A tyrosine on a loop of the target, a BTB domain-containing protein from Lentinula edodes, offers an aromatic ring and a hydroxyl group beside a patch of largely hydrophobic strands. The binder modelled against this site is a nanobody (VHH).

Target sequence: MSIAISRLAETKQIPYYRIAVLQSFDNVMFVVDKEDLEVATSGFPPATTPSNVGEVSPLPERSNVLNILFQYVGTQSHQPVLNQIEFALILKVAEAAEKYKVHKAIVAVQFQLR

Starting nanobody: DVQLVESGGGLVQPGGSLRLSCAASGRTSSIAIMGWFRQAPGKAREFVVAILVDRIIKDAVSLEGRFTISRDNAKNTVYLQINSLRPEDTAVYYCASVTGVINLDGPTEDDFDYWGQGTLVTVSS

Predicted starting complex, target first:
């Protein structure tokens, strides 16, 4: 199959409104698909909500918390192993999971903290 | 799946200018943050500049603002404009993209998941 090269004018619509860019308190950017976020959470706007191109949403959490939390977002076949994470960090992840309604993270943390 | 193809490298005289291009394809989330790195002979690959869609989000202070990055209307081609070129700018320039996480307090090559083949810029006196 040959791939035709499209001219700029013919391909000018770029759906960058379909991504969310979230920035941790310690200046780490997380790029997530809005659809994945909508499926995995209910604490963020729907994927169809318009956003400004290049919009960055700052979050008060640090990157070590968000690194764990966002592993529960998307269609990953592997889930994070929480039993290797220190207790204080798990508590912060639990707080963020409840705040942002990250469904799989809430379940995983509740199991770990039982 | 991301593909990045650089072009526009070549031989320039000191003080000259060059415009590098990076044609990108892939998921929007995988090409929204793109950047340029360069590798001079015998040196480690160093960060030059990163863009979120069409906004610069980080650049290397050591380049004194001589390098600017832009994305065209299609948002699938990123350009690196290199001005006031010096012999020390001689390097292979690489386009790269981020699929998930980038630390803005010192972007490193480990933050970038996809890489082009590179395009050689030679600045000779």
């Amino acid at each position: 199959m040959s791939i035709a090269i499209s001219r700029l004018a013919e391909t000018k619509q770029i759906p960058y409104y379909r991504i969310a860019v979230l920035q941790s308190f310690d200046n780490v950017m997380f790029v997530v698909d809005k659809e994945d976020l909508e499926v995995a959470t209910s604490g963020f706007p729907p994927a169809t909500t318009p956003s400004n191109v290049g919009e960055v949403s700052p979050l008060p959490e640090r990157s070590n918390v968000l690194n764990i939390l966002f592993q529960y977002v998307g269609t990953q076949s592997h889930q994070p192993v929480l039993n290797q994470i220190e207790f204080a960090l798990i508590l912060k992840v639990a707080e963020a999971a409840e705040k942002y309604k990250v469904h799989k993270a809430i379940v995983a943390v509740q199991f770990q903290l039982r | 799946d991301v593909q990045l193809v650089e072009s526009g490298g070549g031989l320039v005289q000191p003080g000259g200018s060059l415009r590098l291009s990076c044609a990108a394809s892939g998921r929007t989330s995988s090409i929204a943050i793109m950047g340029w790195f360069r590798q001079a002979p015998g040196k480690a690959r160093e960060f030059v500049v990163a863009i979120l869609v069409d906004r610069i989000i980080k650049d290397a202070v050591s380049l004194e603002g001589r390098f600017t990055i832009s994305r065209d209307n299609a948002k699938n081609t990123v350009y690196l404009q290199i001005n006031s070129l010096r012999p020390e700018d001689t390097a292979v320039y690489y386009c790269a993209s981020v699929t998930g996480v980038i630390n803005l307090d010192g972007p490193t090559e480990d933050d970038f998941d996809y890489w082009g083949q590179g395009t050689l810029v030679t600045v000779s006196s």

Nothing here was measured in an experiment: structures and outcomes alike are computed. Residues are numbered sequentially along each chain, without an antibody numbering scheme.

The tyrosine is the target's Tyr16, and the starting binder meets it with CDR1, CDR2 and framework Arg71. CDR3 runs along a target strand much as in a beta sheet, with binder residues 100, 102 and 104 forming backbone hydrogen bonds to the target's Val31, Met29 and Asn27. Each trial alters the best design so far and is compared with it.

## Trial 1: positions 33 and 100

Tyrosine in place of Ile33 in CDR1, together with leucine in place of Gly100 in CDR3, is predicted to be highly damaging. Both original residues meet the target's Val31, the isoleucine by packing and the glycine by a backbone hydrogen bond. The variant has no reliable placement on the target. Added bulk may crowd this spot, though either change could be responsible.

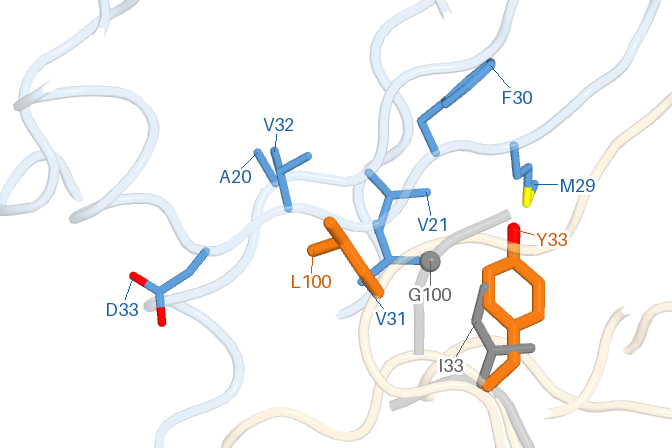
Tyrosine in place of Ile33 and leucine in place of Gly100 near the target's Val31, with old side chains gray, new ones orange and target residues blue. Dashes in these pictures mark polar contacts in a single prediction; the description keeps to bonds found in a majority of the models.

## Trial 2: position 32

With isoleucine in place of Ala32 in CDR1, the design ranks far worse. The alanine's methyl group rests against the target's Tyr16, whereas the variant cannot be positioned with confidence. Isoleucine branches right next to the backbone, a shape that may sit badly beside the ring.

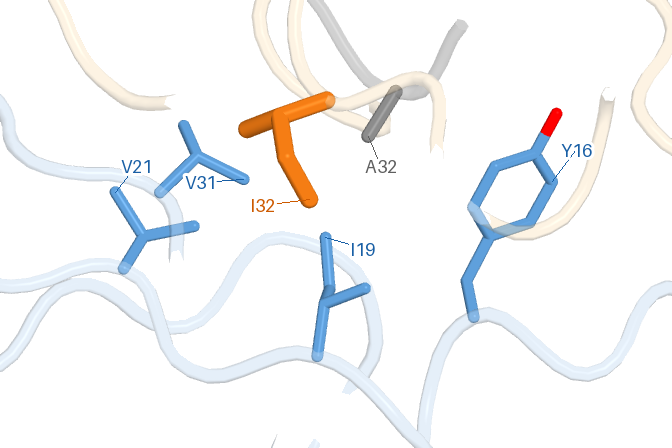
Isoleucine in place of Ala32, with the target's Tyr16, Ile19, Val21 and Val31.

## Trial 3: position 101

Leucine in place of Val101 in CDR3 makes predicted binding much weaker. Valine lies against the target's Phe30, between two binder residues that pair with the strand, and the leucine variant yields no dependable complex. Valine favors an extended backbone, so the longer leucine may support that pairing less well or fit Phe30 poorly.

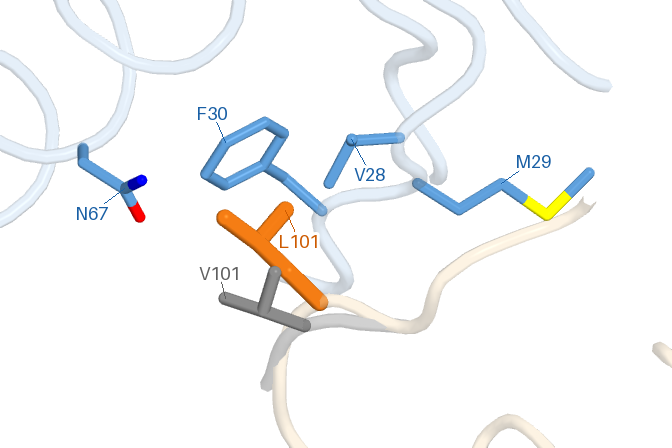
Leucine in place of Val101, with the target's Val28, Met29 and Phe30.

## Trial 4: positions 52 and 53

A variant with phenylalanine in place of Leu52 and alanine in place of Val53, both in CDR2, is expected to be a much weaker binder. Leu52 touches the target's Val21 and Gly54, while the binder's Val53 touches the target's Tyr16 and Val53. How the variant would bind is unresolved. Enlarging one side chain while shrinking its neighbor may spoil a snug hydrophobic fit.

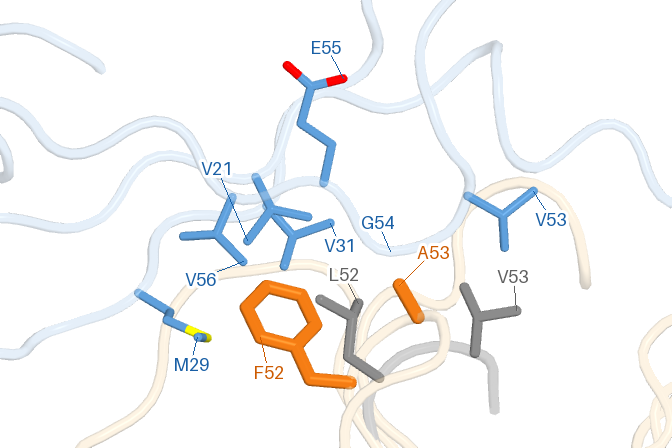
Phenylalanine in place of Leu52 and alanine in place of binder Val53, near the target's Val21, Val53 and Gly54.

## Trial 5: positions 102 and 105

Leucine in place of Ile102, with asparagine in place of Asp105, both in CDR3, is predicted to be advantageous. Leucine keeps the backbone hydrogen bond to the target's Met29. Asp105 packs and hydrogen bonds with the target's Asn27, while the new asparagine bonds to the backbone of the target's Asp26.

An amide can donate hydrogen bonds, which a charged carboxylate cannot, and it removes a negative charge near the acidic Asp26. That may explain the gain, but neither change is tested alone. Both are carried forward in the best design so far.

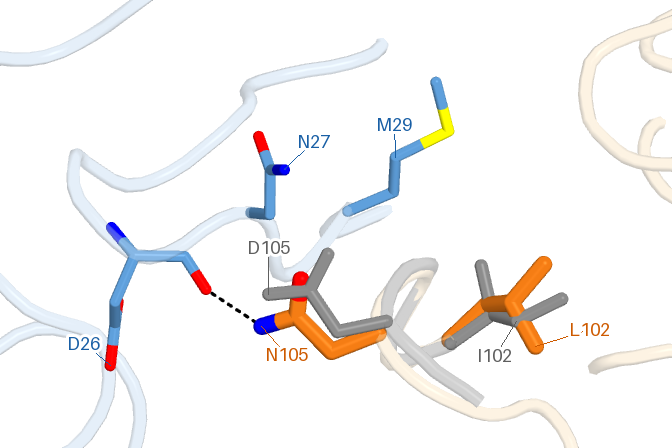
Leucine in place of Ile102 and asparagine in place of Asp105, with the target's Asp26, Asn27 and Met29.

## Trial 6: positions 100 and 103

Phenylalanine in place of Gly100 and serine in place of Asn103 give a design that ranks much worse. In CDR3, Gly100 bonds to the backbone of the target's Val31, and Asn103 leans on the target's Val28. No trustworthy arrangement emerges for the variant. The ring may lack room where glycine sits, or the shorter serine may cover Val28 less well.

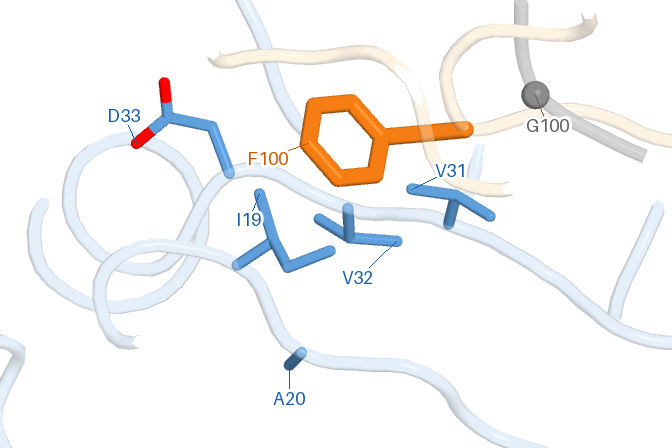
Phenylalanine in place of Gly100, with the target's Ile19, Val31 and Asp33.

## Trial 7: positions 31 and 104

Predicted binding is far weaker with asparagine in place of Ile31 in CDR1 and aspartate in place of Leu104 in CDR3. Ile31 only grazes the target's Tyr16, but Leu104 bonds to the backbone of the target's Asn27 and covers its Met29. The variant's position is uncertain. A carboxylate is a poor partner for methionine, which makes position 104 a plausible but unproven cause.

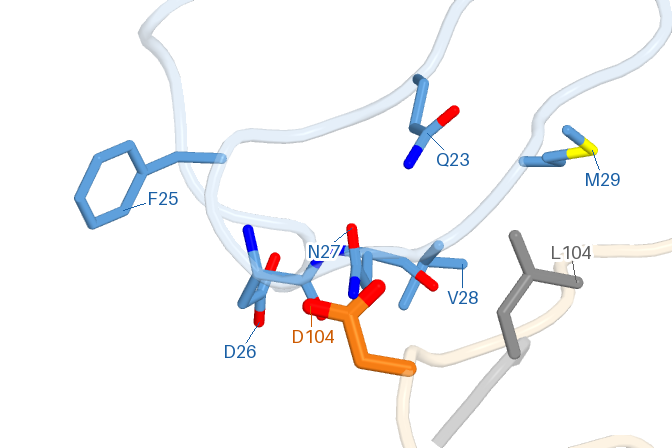
Aspartate in place of Leu104, with the target's Asp26, Asn27 and Met29.

## Trial 8: positions 55 and 102

Lysine in place of Arg55 in CDR2, plus tyrosine in place of Leu102 in CDR3, is predicted to be severely damaging. Arg55 hydrogen bonds to the backbone of the target's Gly54, and Leu102 pairs with the target's Met29. The variant finds no convincing fit. Lysine keeps the charge but lacks arginine's reach, while tyrosine may be too bulky beside the strand.

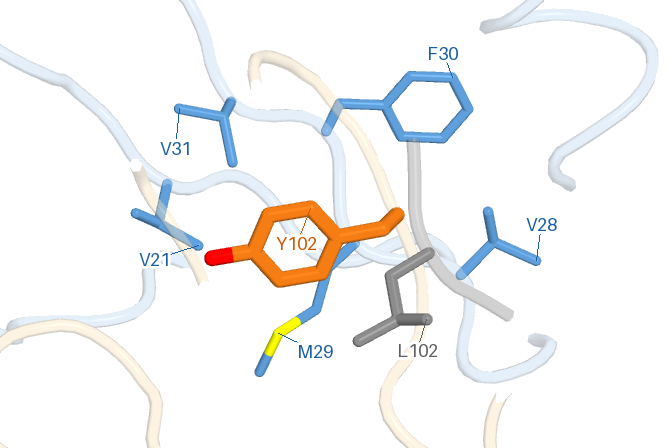
Tyrosine in place of Leu102, with the target's Val21, Met29 and Val31.

## Trial 9: positions 28 and 104

The design with phenylalanine in place of Thr28 in CDR1 and lysine in place of Leu104 in CDR3 is expected to be a far weaker binder. Thr28 nestles against the target's Ile14, Tyr16 and Ile19, while Leu104 meets its Asn27 and Met29. No reliable complex is obtained. The ring may overfill the threonine's space, and lysine again brings a charge to a hydrophobic contact.

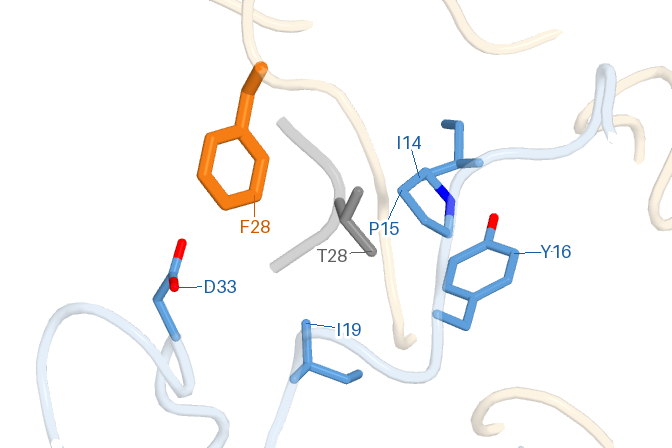
Phenylalanine in place of Thr28, with the target's Ile14, Tyr16 and Ile19.

## Trial 10: positions 33 and 103

Alanine in place of Ile33 in CDR1, combined with serine in place of Asn103 in CDR3, ranks far worse. The original side chains rest on the target's Val31 and Val28, respectively, and the variant cannot be placed reliably. Both replacements are smaller, so lost packing is a reasonable guess, with neither change singled out.

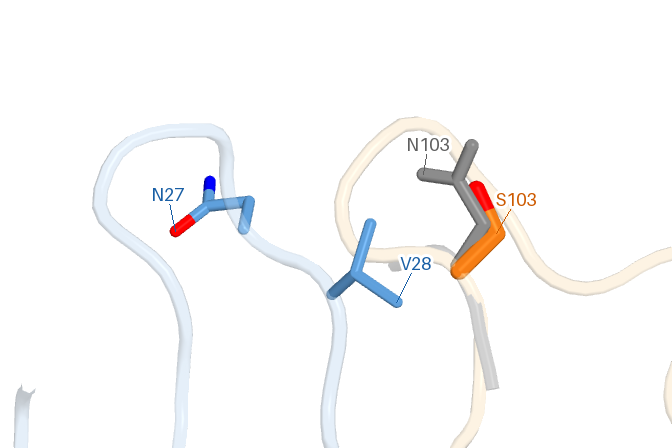
Serine in place of Asn103, with the target's Asn27 and Val28.

## Trial 11: positions 103 and 104

Serine in place of Asn103 and isoleucine in place of Leu104 leave predicted binding much weaker. These CDR3 neighbors span the target's Asn27, Val28 and Met29, and the variant's binding mode is unresolved. Isoleucine stays hydrophobic, so its different branching or the serine may be at fault. Serine at 103 has fared badly with each partner change, but is never tested alone.

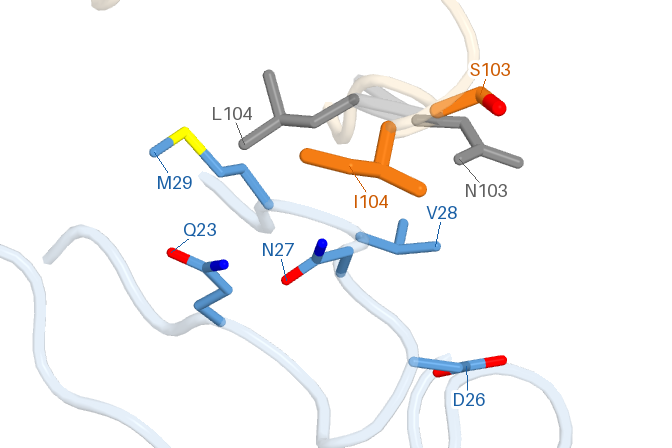
Serine in place of Asn103 and isoleucine in place of Leu104, with the target's Asn27, Val28 and Met29.

## Trial 12: position 31

With threonine in place of Ile31 in CDR1, the design is expected to be a stronger binder. Isoleucine just brushes the target's Tyr16, and threonine makes no lasting contact. Elsewhere, the binder's Val53 gains contact with the target's Gly54, while binder residues Thr28 and Ile33 lose the target's Ile19 and Val31, respectively.

These contacts do not clearly explain the gain, though a smaller, more polar side chain may suit a largely exposed position. Thr31 joins Leu102 and Asn105 in the best design so far.

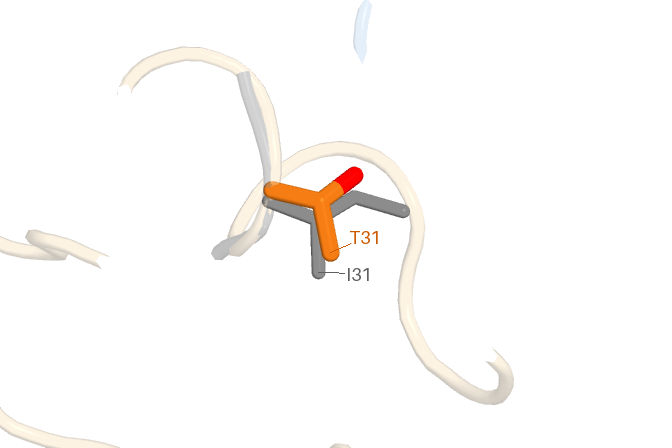
Threonine in place of binder Ile31, with no target residue close enough to be drawn.

## Trial 13: position 27

Leucine in place of Arg27 in CDR1 is predicted to be very damaging. Although Arg27 forms a salt bridge with the target's Asp33 in the starting design, it has no persistent contact by this stage, and neither does leucine. The binder shifts, bringing its Thr31 onto the target's Ile19 and its Ile33 onto the target's Met29. Meanwhile its Leu52 loses the target's Val21 and Gly54, and its Val53 also loses Gly54. That lost CDR2 packing may account for the drop, but the contacts do not show why the binder moves.

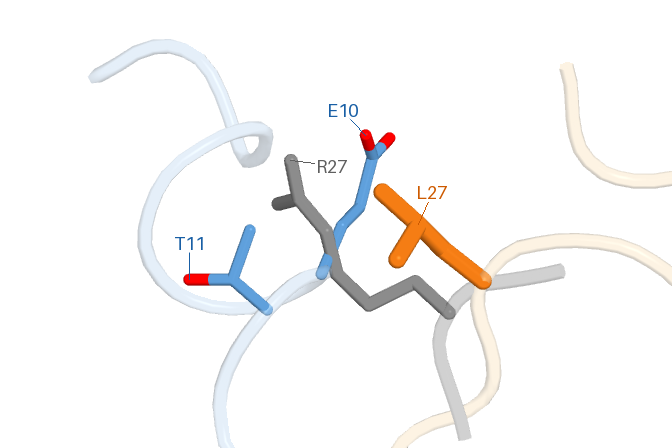
Leucine in place of Arg27, with the target's Glu10 and Thr11.

## Trial 14: position 53

Aspartate in place of the binder's Val53 in CDR2 ranks much worse. The valine fits against the target's Tyr16, Val53 and Gly54, whereas the variant has no credible placement. Burying a charge on this mostly nonpolar surface is probably costly.

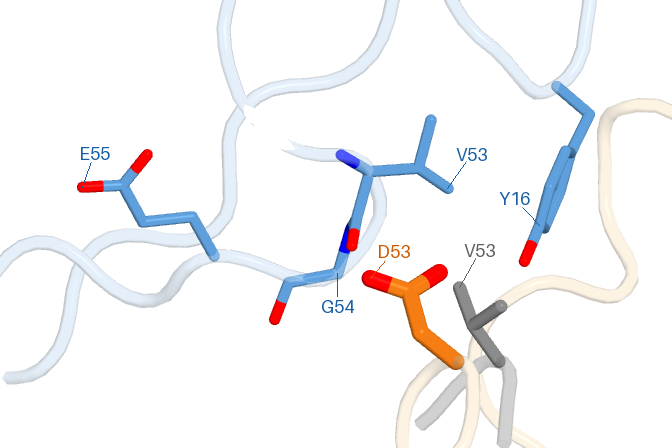
Aspartate in place of binder Val53, with the target's Tyr16, Val53, Gly54 and Glu55.

## Trial 15: position 32

Predicted binding is weaker with phenylalanine in place of Ala32 in CDR1. Alanine touches only the target's Tyr16, while the ring also reaches its Ile14 and Ile19. The binder moves, so that its Thr28 hydrogen bonds to the target's Gln13 and its Ile33 regains the target's Val31, but its Val53 leaves the target's Gly54.

Added contacts need not improve a design. Phenylalanine does less harm than isoleucine did in trial 2, which suggests that shape matters here as well as size.

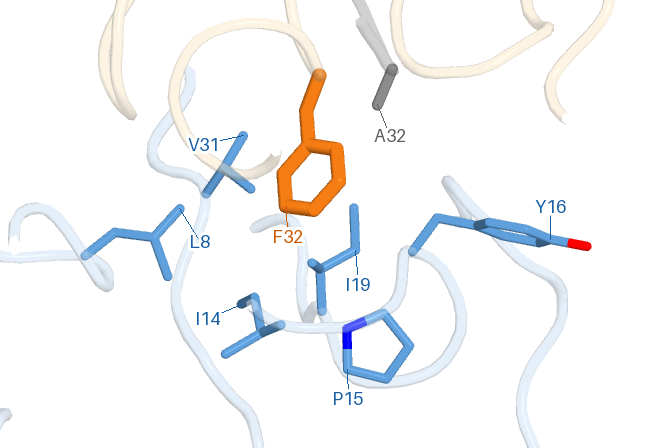
Phenylalanine in place of Ala32, with the target's Ile14, Tyr16 and Ile19.

## Trial 16: positions 29 and 53

Methionine in place of Ser29 in CDR1, with phenylalanine in place of the binder's Val53 in CDR2, is expected to give a much weaker binder. Serine skims the target's Pro15 and Ile19, and methionine holds no stable contact. Phenylalanine keeps the valine's partners and adds the target's Ile19. The binder shifts, its Arg27 and Thr31 reach the target's Thr11 and Ile19, and its Leu52 loses the target's Gly54. The ring may push CDR2 out of position, although the methionine could contribute.

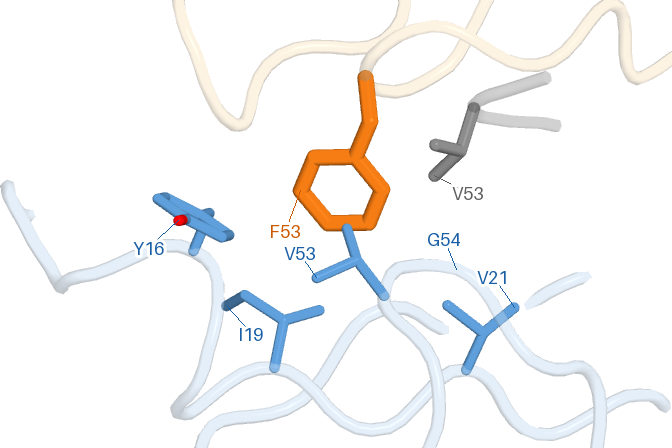
Phenylalanine in place of binder Val53, with the target's Tyr16, Ile19, Val53 and Gly54.

## The resulting design

The best design overall comes from trial 12 and ranks far better than the start, with a confidently predicted interface. It has threonine in place of Ile31, leucine in place of Ile102 and asparagine in place of Asp105.

Final nanobody: DVQLVESGGGLVQPGGSLRLSCAASGRTSSTAIMGWFRQAPGKAREFVVAILVDRIIKDAVSLEGRFTISRDNAKNTVYLQINSLRPEDTAVYYCASVTGVLNLNGPTEDDFDYWGQGTLVTVSS

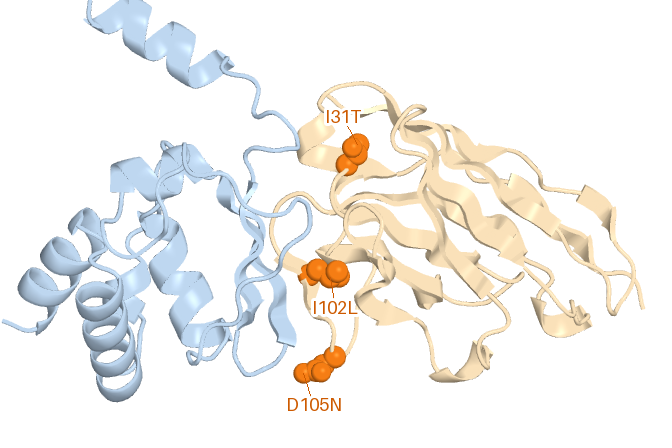
The whole final complex, with the target pale blue, the binder pale orange and the side chains that differ from the start as orange spheres.

The predictions favor a CDR3 that pairs with the target strand through the backbones of Gly100, Leu102 and Leu104. Along it, binder Val101 covers the target's Phe30, Asn103 its Val28 and Leu104 its Met29. Neutral Asn105 ends the stretch, hydrogen bonding in the final model to both the backbone of the target's Asp26 and its Asn27.

Around the target's Tyr16, they favor compact binder side chains at Thr28, Ala32 and Val53, with threonine at the non-contacting position 31. In CDR2, aliphatic Leu52 covers the target's Val21 and Gly54, Ile57 meets its Met29, and Arg55 bonds to the Gly54 backbone.

They disfavor a charge at binder position 53, larger side chains at 32 and 101, and leucine at 27. Bulk at 100, charge at 104 and serine at 103 also look risky, though those changes appear only in combination with others.